# Mutating a helical minibinder against a MoaD/ThiS family protein

The binder covered a largely hydrophobic strand surface, bordered by loops and a positively charged stretch of helix, on a MoaD/ThiS family protein from a Planctomycetaceae bacterium.

Target sequence: MSITVEFFGLARKRAGVASIEIDAHTIGTAFDVLESLLPKWADACLDDGHLKRSFLANVNSRTFVNDRNQPLQDGDHLLILAADVGG

Starting binder, 75 residues: EEEEEEEEEEEELEELKQRLQKRQVREYLDFVERVFKKAKDSGLDAEVIQEIIQKGFESLVKRQRRLDEKYDELQ

Co-folded model of the target and the binder:
Amino acid sequence: MSITVEFFGLARKRAGVASIEIDAHTIGTAFDVLESLLPKWADACLDDGHLKRSFLANVNSRTFVNDRNQPLQDGDHLLILAADVGG
Amino acid sequence: EEEEEEEEEEEELEELKQRLQKRQVREYLDFVERVFKKAKDSGLDAEVIQEIIQKGFESLVKRQRRLDEKYDELQ
């Protein structure tokens, strides 16, 4: 079971790679795995296991995600973009 | 004192790229808000709304990817 995480802008710069495949069943597990594999990305993009407000996460270009318990399916494409949303 | 001009130019270009990418995301989110307002007024089907938003996001992602790739090639 794997998903692909693709990074853009500042998230990509901090990750050091354009994308990575990881094993994860939920958004929260995905962030935990990414923190372990890409600590510089996590320092820039996560706050206590949650995506900082200045970034967006989207699954398959269909669903914005902001809940660690949201499930992921095999072959999902998690997209991480830098945003200027303020709140 | 060392000349910092080249380092500052590289940082300025990276900052401008990141600023452009953040602006593109903000413009997309504004577009999404407008779509929802029109859908509420027009009674559009939820599947139609989702398709419009998804296609807009795919276009945004392509532009984001192109910018990242182009700047990597210039480095």
């Amino acid at each position: 079971m794997s998903i692909t995480v693709e990074f853009f802008g500042l998230a990509r710069k901090r990750a050091g790679v354009a994308s990575i495949e990881i094993d994860a069943h939920t958004i929260g597990t995905a962030f935990d795995v990414l923190e372990s594999l890409l600590p510089k990305w996590a320092d820039a993009c996560l706050d206590d296991g949650h995506l900082k407000r200045s970034f967006l996460a989207n699954v398959n270009s269909r669903t914005f995600v902001n809940d660690r318990n949201q499930p992921l399916q095999d072959g999902d494409h998690l997209l991480i973009l830098a945003a200027d949303v303020g709140g | 004192e060392e000349e910092e001009e080249e380092e500052e130019e590289e940082e300025e270009l990276e900052e401008l790229k990141q600023r452009l990418q953040k602006r593109q995301v903000r413009e997309y989110l504004d577009f999404v808000e407008r779509v929802f307002k029109k859908a509420k007024d027009s009674g559009l089907d939820a599947e139609v709304i989702q398709e419009i938003i998804q296609k807009g996001f795919e276009s945004l992602v392509k532009r984001q990817r192109r910018l990242d790739e182009k700047y990597d090639e210039l480095q």

The binder's second helix crossed target F8, F64, L79 and L81 and formed salt bridges with target E6 and R12. Its first helix reached target L10, K13 and A82 to D84. The structures were modeled, so every effect on binding is a prediction rather than a measurement.

Each step was compared with the running best, initially the starting design. Residues belong to the binder unless marked as the target's.

## Step 1: E58K and Q64L

E58 grazed target S61, while Q64 lay against target F8 and L81. With E58K and Q64L, predicted affinity fell sharply. K58 met target S61 and L64 kept both partners, but V25 and L60 lost target L81. Branched leucine may have disturbed the neighboring packing.

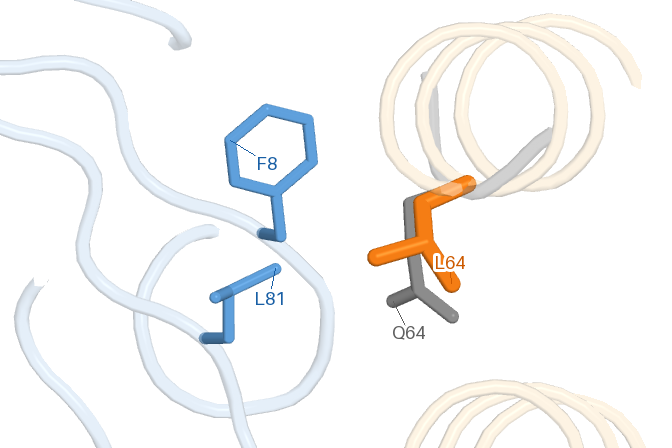
Q64L beside target F8 and L81, with the old side chain gray, the new one orange and target residues blue. These views use one predicted model apiece and draw its polar contacts as dashes; the description keeps to bonds found in a majority of the models.

## Step 2: Q18R, K22F and Q54Y

Q18 touched target L10, K22 lay along target A82 to D84, and Q54 hydrogen-bonded to target R62. The mutations were predicted to destabilize the complex greatly. R18 found no stable partner, F22 lost target A82, and Y54 lost the hydrogen bond. Arginine may have been unsuitable near positively charged target K13.

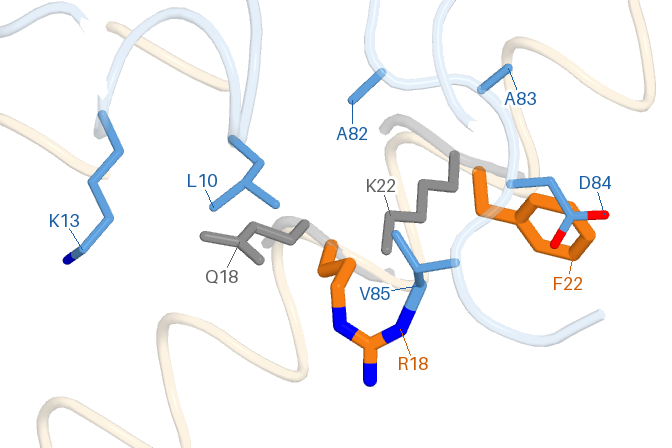
K22F and Q18R with target L10, K13 and A82 to V85.

## Step 3: E14D, Y28R and R65K

E14 contacted target K13, Y28 rested on target F64, and R65 paired with target E6. This variant was far less likely to bind, by the model, and could not be placed reliably. Two mutations preserved charge but shortened reach, while the third put charge beside a hydrophobic ring; any could have contributed.

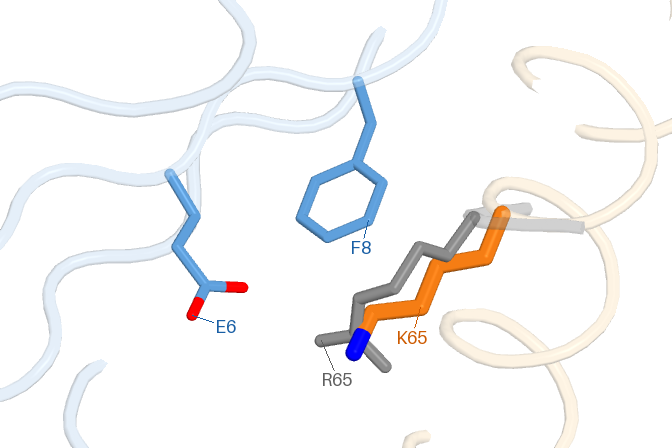
R65K near target E6 and F8.

## Step 4: F57T, E58A and R65M

F57 nestled among target N58, S61, F64, L79 and L81; E58 brushed target S61; R65 engaged target E6 and F8. Predicted affinity dropped steeply, leaving no dependable binding geometry. Threonine probably could not fill the ring's space, and methionine cannot form a salt bridge.

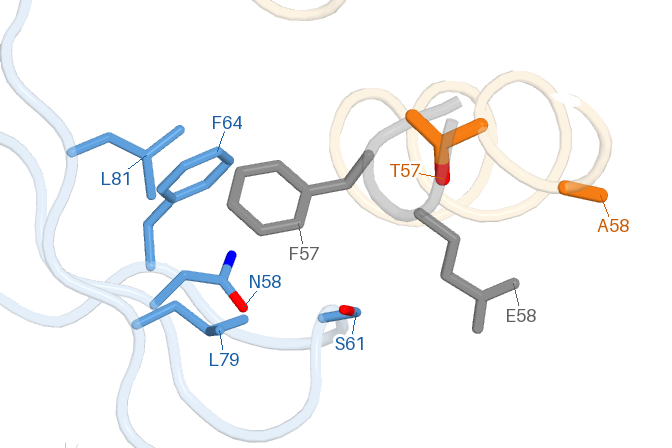
F57T and E58A overlaid on the earlier pose, with target N58, S61, F64, L79 and L81.

## Step 5: R26K and R65Y

R26 had no lasting target contact, whereas R65 joined target E6 and F8. The pair of mutations was predicted to destabilize the complex severely. K26 stayed unengaged, and Y65 retained target F8 without the salt bridge, making that lost charge pair the likelier cause.

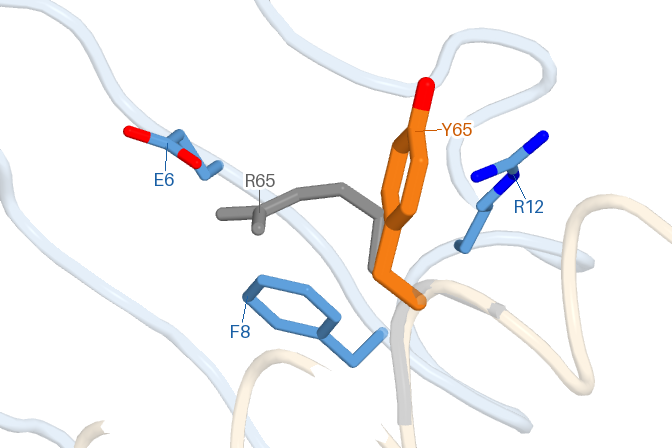
R65Y with target E6, F8 and R12.

## Step 6: R26Q, F57Y and E58T

R26 lacked a regular partner, F57 sat centrally on the strands, and E58 skimmed target S61. By the model, binding became much less likely. Q26 and T58 made only glancing contacts, while Y57 exchanged target L81 for target L56. The added hydroxyl may have displaced the ring.

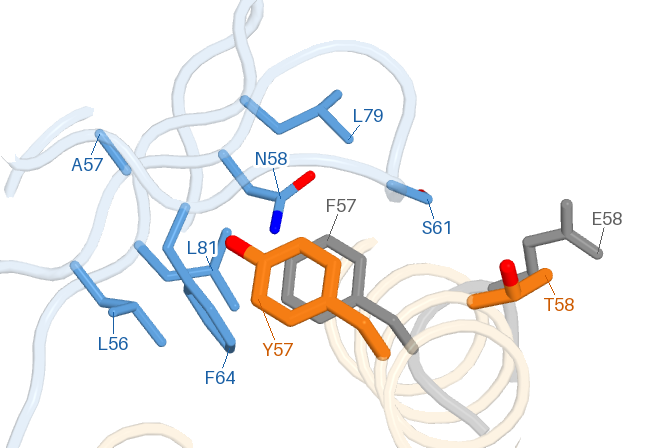
F57Y and E58T among target L56, N58, S61, F64, L79 and L81.

## Step 7: L29V and Q64L

L29 lightly touched target L56 and V85, and Q64 contacted target F8 and L81. A large fall in predicted affinity followed. V29 settled against target V85 and L64 kept its partners, but L60 again lost target L81, suggesting that leucine at 64 unsettled its neighbor.

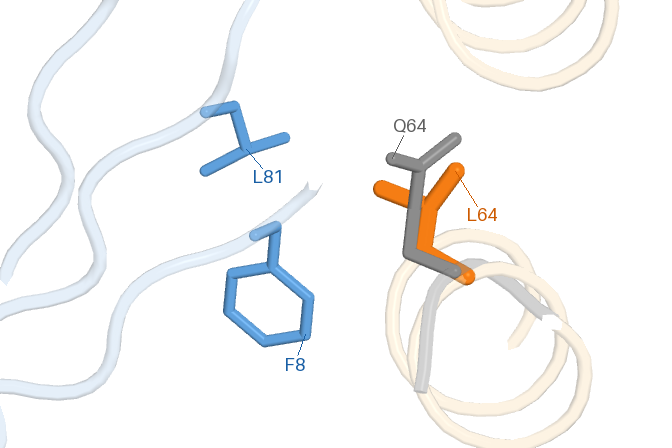
Q64L against target F8 and L81.

## Step 8: Q64S and R65Q

Both original residues touched target F8, with Q64 also reaching target L81 and R65 target E6. The model rated the variant far less likely to bind and gave no trustworthy arrangement. Serine probably left a gap, while glutamine removed a complementary charge.

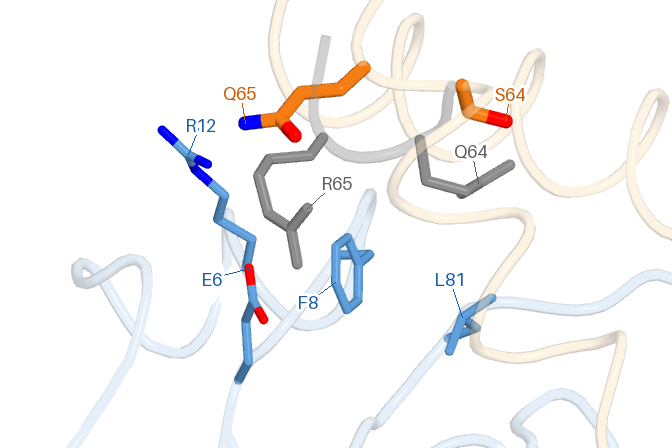
R65Q and Q64S superimposed on the earlier pose, near target E6, F8 and L81.

## Step 9: Q18T, D68P and D72N

Q18 met target L10, D68 hydrogen-bonded to the backbone of target G9, and D72 paired with target R12. Predicted affinity plunged, and the binder's placement became uncertain. Proline likely disrupted the second helix, and neutral N72 could not preserve the salt bridge.

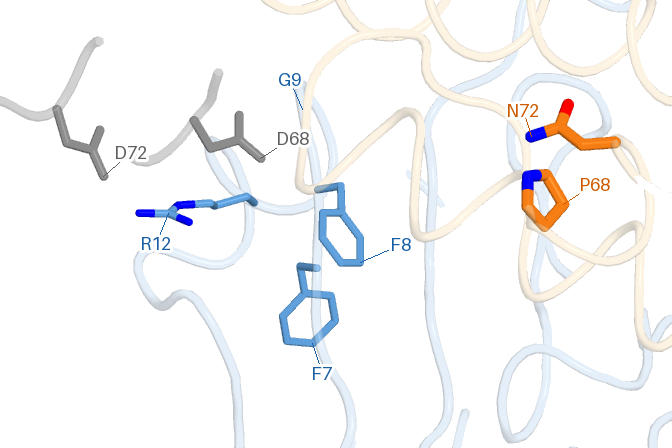
D68P and D72N on the earlier pose, beside target F8, G9 and R12.

## Step 10: K22D and L60I

K22 bordered target A82 to D84, and L60 leaned on target L81. These mutations were predicted to destabilize the complex strongly, and no reliable structure emerged. Aspartate may have repelled target D84, while isoleucine, branched near the backbone, may have fitted poorly.

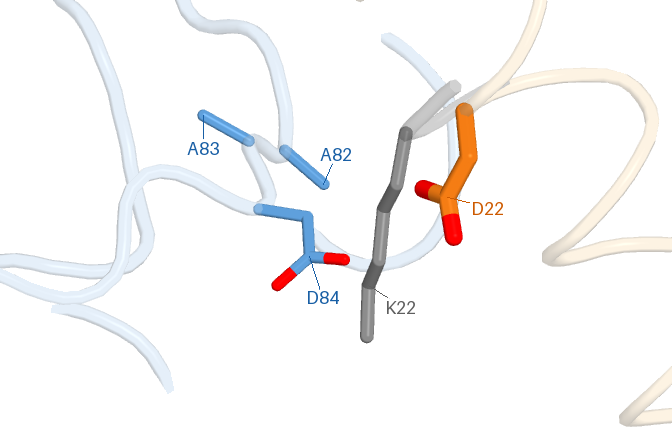
K22D mapped onto the earlier pose, with target A82, A83 and D84.

## Step 11: Q64E and R65Q

Q64 covered target F8 and L81, next to the bridge between R65 and target E6. Binding was much less likely, by the model, with no well-defined orientation. Adding an acid while removing a base plausibly turned attraction to target E6 into repulsion.

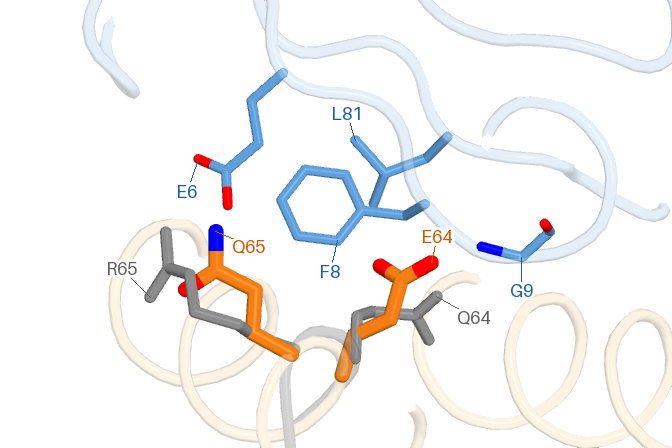
Q64E and R65Q overlaid on the earlier pose, near target E6, F8 and L81.

## Step 12: Q50W and L60W

Q50 hydrogen-bonded to the backbone of target R62, and L60 touched target L81. Predicted affinity fell heavily. New contacts could not be assigned with confidence, but tryptophan may have been too bulky at either site.

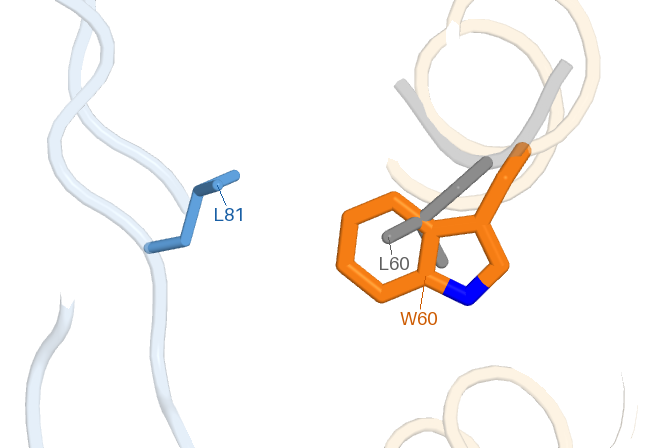
L60W beside target L81.

## Step 13: V61E, D68Q and E69D

V61 contacted target F8 and L79, D68 met target G9 and R12, and E69 grazed target R12. The combination was predicted to destabilize the complex greatly, leaving its geometry unresolved. Burying glutamate against hydrophobic residues was a plausible cost. The starting design remained the running best.

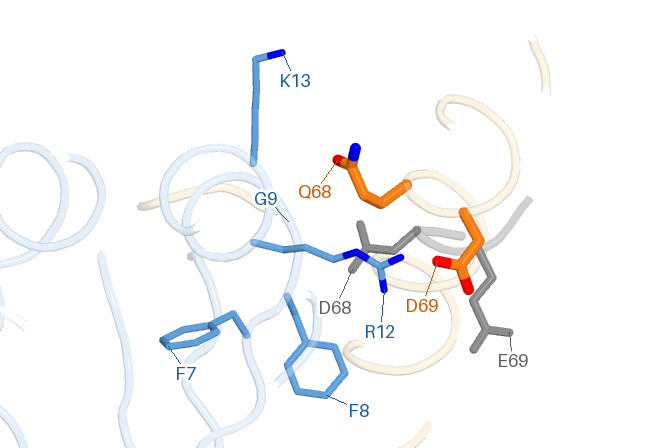
D68Q and E69D on the earlier pose, with target F8, G9, R12 and K13.

## Step 14: E58K and Y71W

E58 only brushed target S61, and Y71 made no consistent target contact. Predicted affinity rose, and this variant became the running best. K58 rested against target S61, while W71 stayed unengaged. Elsewhere, E14 gained a salt bridge with target K13, and Q18 gained contact with target G9 and a hydrogen bond to the backbone of target L10.

A subtle repositioning may have helped, but neither mutation was tested alone. E58K had also appeared in step 1, which cast further suspicion on its companion there, Q64L.

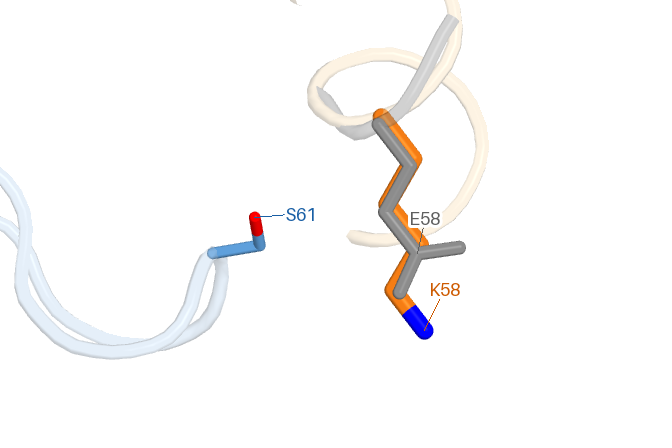
E58K next to target S61.

## Step 15: E14R, Q50L and K58E

In the new running best, E14 paired with target K13, Q50 skimmed target R62, and K58 contacted target S61. The variant was less likely to bind, by the model, and was set aside. R14 brought positive charge close to target K13, probably causing repulsion. Contacts at 50 and 58 also weakened, and Q18 lost target G9 and L10.

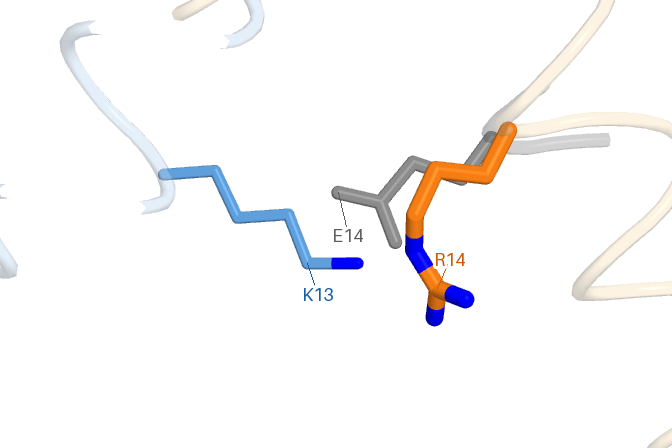
E14R next to target K13.

## Step 16: R26Y and Y28T

R26 lightly touched target D84, and Y28 lay on target F64. Predicted affinity dropped far below that of the running best, and the binder had no dependable placement. Threonine was probably too short to replace the aromatic contact.

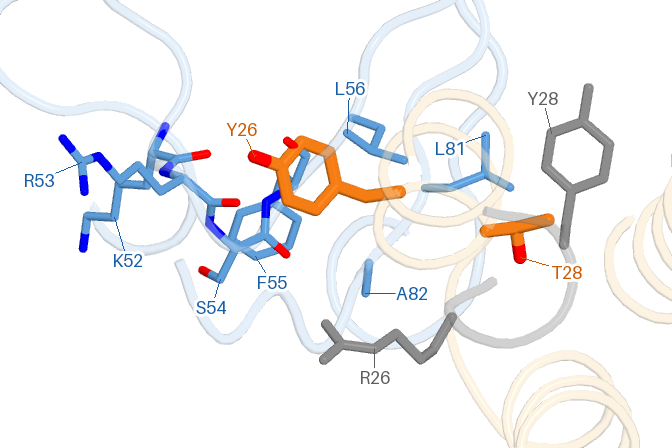
R26Y and Y28T superimposed on the earlier pose, with target K52 to L56, L81 and A82.

## Step 17: Q18I, K22A and D68N

Q18 and D68 hydrogen-bonded to the backbone of target L10 and G9, respectively, while K22 lined target A82 to D84. Together the mutations were predicted to stabilize the complex, and all three joined the running best.

I18 contacted target G9, L10, K13 and V85, A22 kept target A83 and D84, and N68 kept target R12. Both old hydrogen bonds disappeared, but Q21 formed one to the backbone of target G9, and R19 reached target V85. Broader nonpolar packing may have outweighed the costs, which included V61 losing target F8 and K17 approaching like-charged target R12.

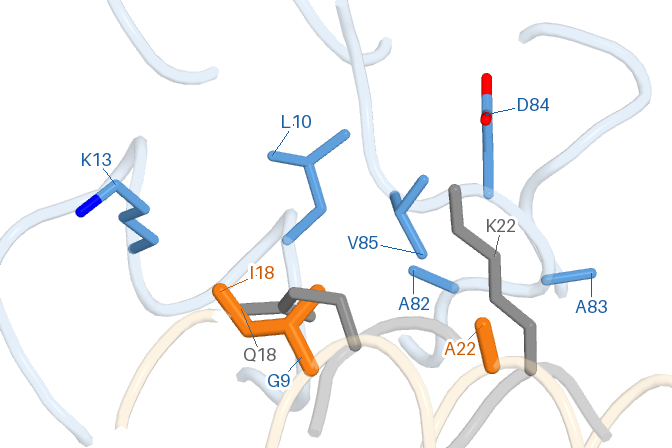
Q18I and K22A with target G9, L10, K13 and A82 to V85.

## Step 18: Y28F and Q64L

Y28 touched target F64, and Q64 still met target F8 and L81. The model made this variant far less likely to bind. F28 added target L56, L64 kept its partners, and N68 hydrogen-bonded to target R12, but E14 lost its salt bridge. These contacts did not readily explain so large a loss, though Q64L had accompanied one each time it appeared.

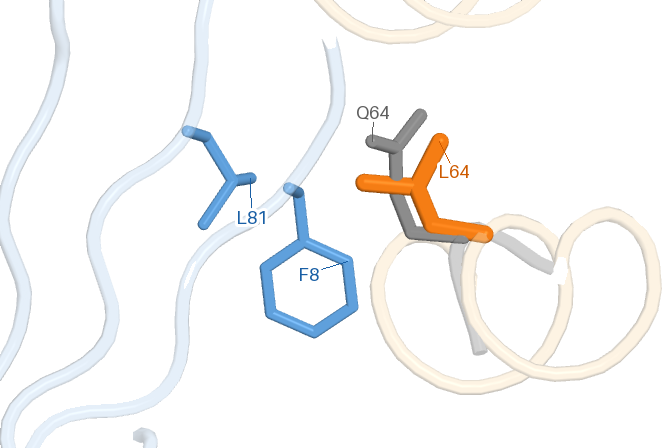
Q64L with target F8 and L81.

## Q18I, K22A, E58K, D68N and Y71W together

The best design overall came from step 17 and included the mutations from step 14. It had higher predicted affinity than the start and a confidently modeled interface.

Final sequence: EEEEEEEEEEEELEELKIRLQARQVREYLDFVERVFKKAKDSGLDAEVIQEIIQKGFKSLVKRQRRLNEKWDELQ

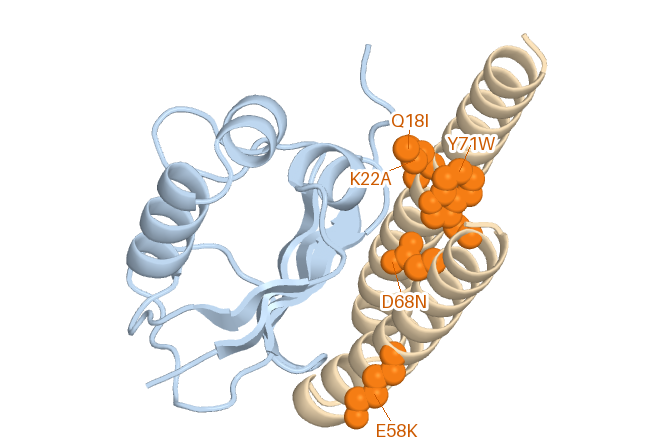
The final complex, with the target pale blue, the binder pale orange and side chains that differ from the start as orange spheres.

For this target, the predictions favored a closely fitted center: phenylalanine at binder position 57 over the strands, an aromatic ring at 28 against target F64, and V25 and L60 on target L81. Glutamine was preferred at 64 despite its hydrophobic partners. Around that center, they favored complementary charges, with R65 facing target E6, D72 facing target R12 and E14 facing target K13. Hydrophobic I18, small A22 and neutral N68 were favored as a group, as were K58 and W71.

Because mutations always came in combinations, each individual preference remained an inference. The predictions argued against replacing R65, even with lysine, reshaping the side chains at 57, 60 or 64, placing acids at 22, 61 or 64, putting positive charge at 14 or 18, and introducing proline into the second helix.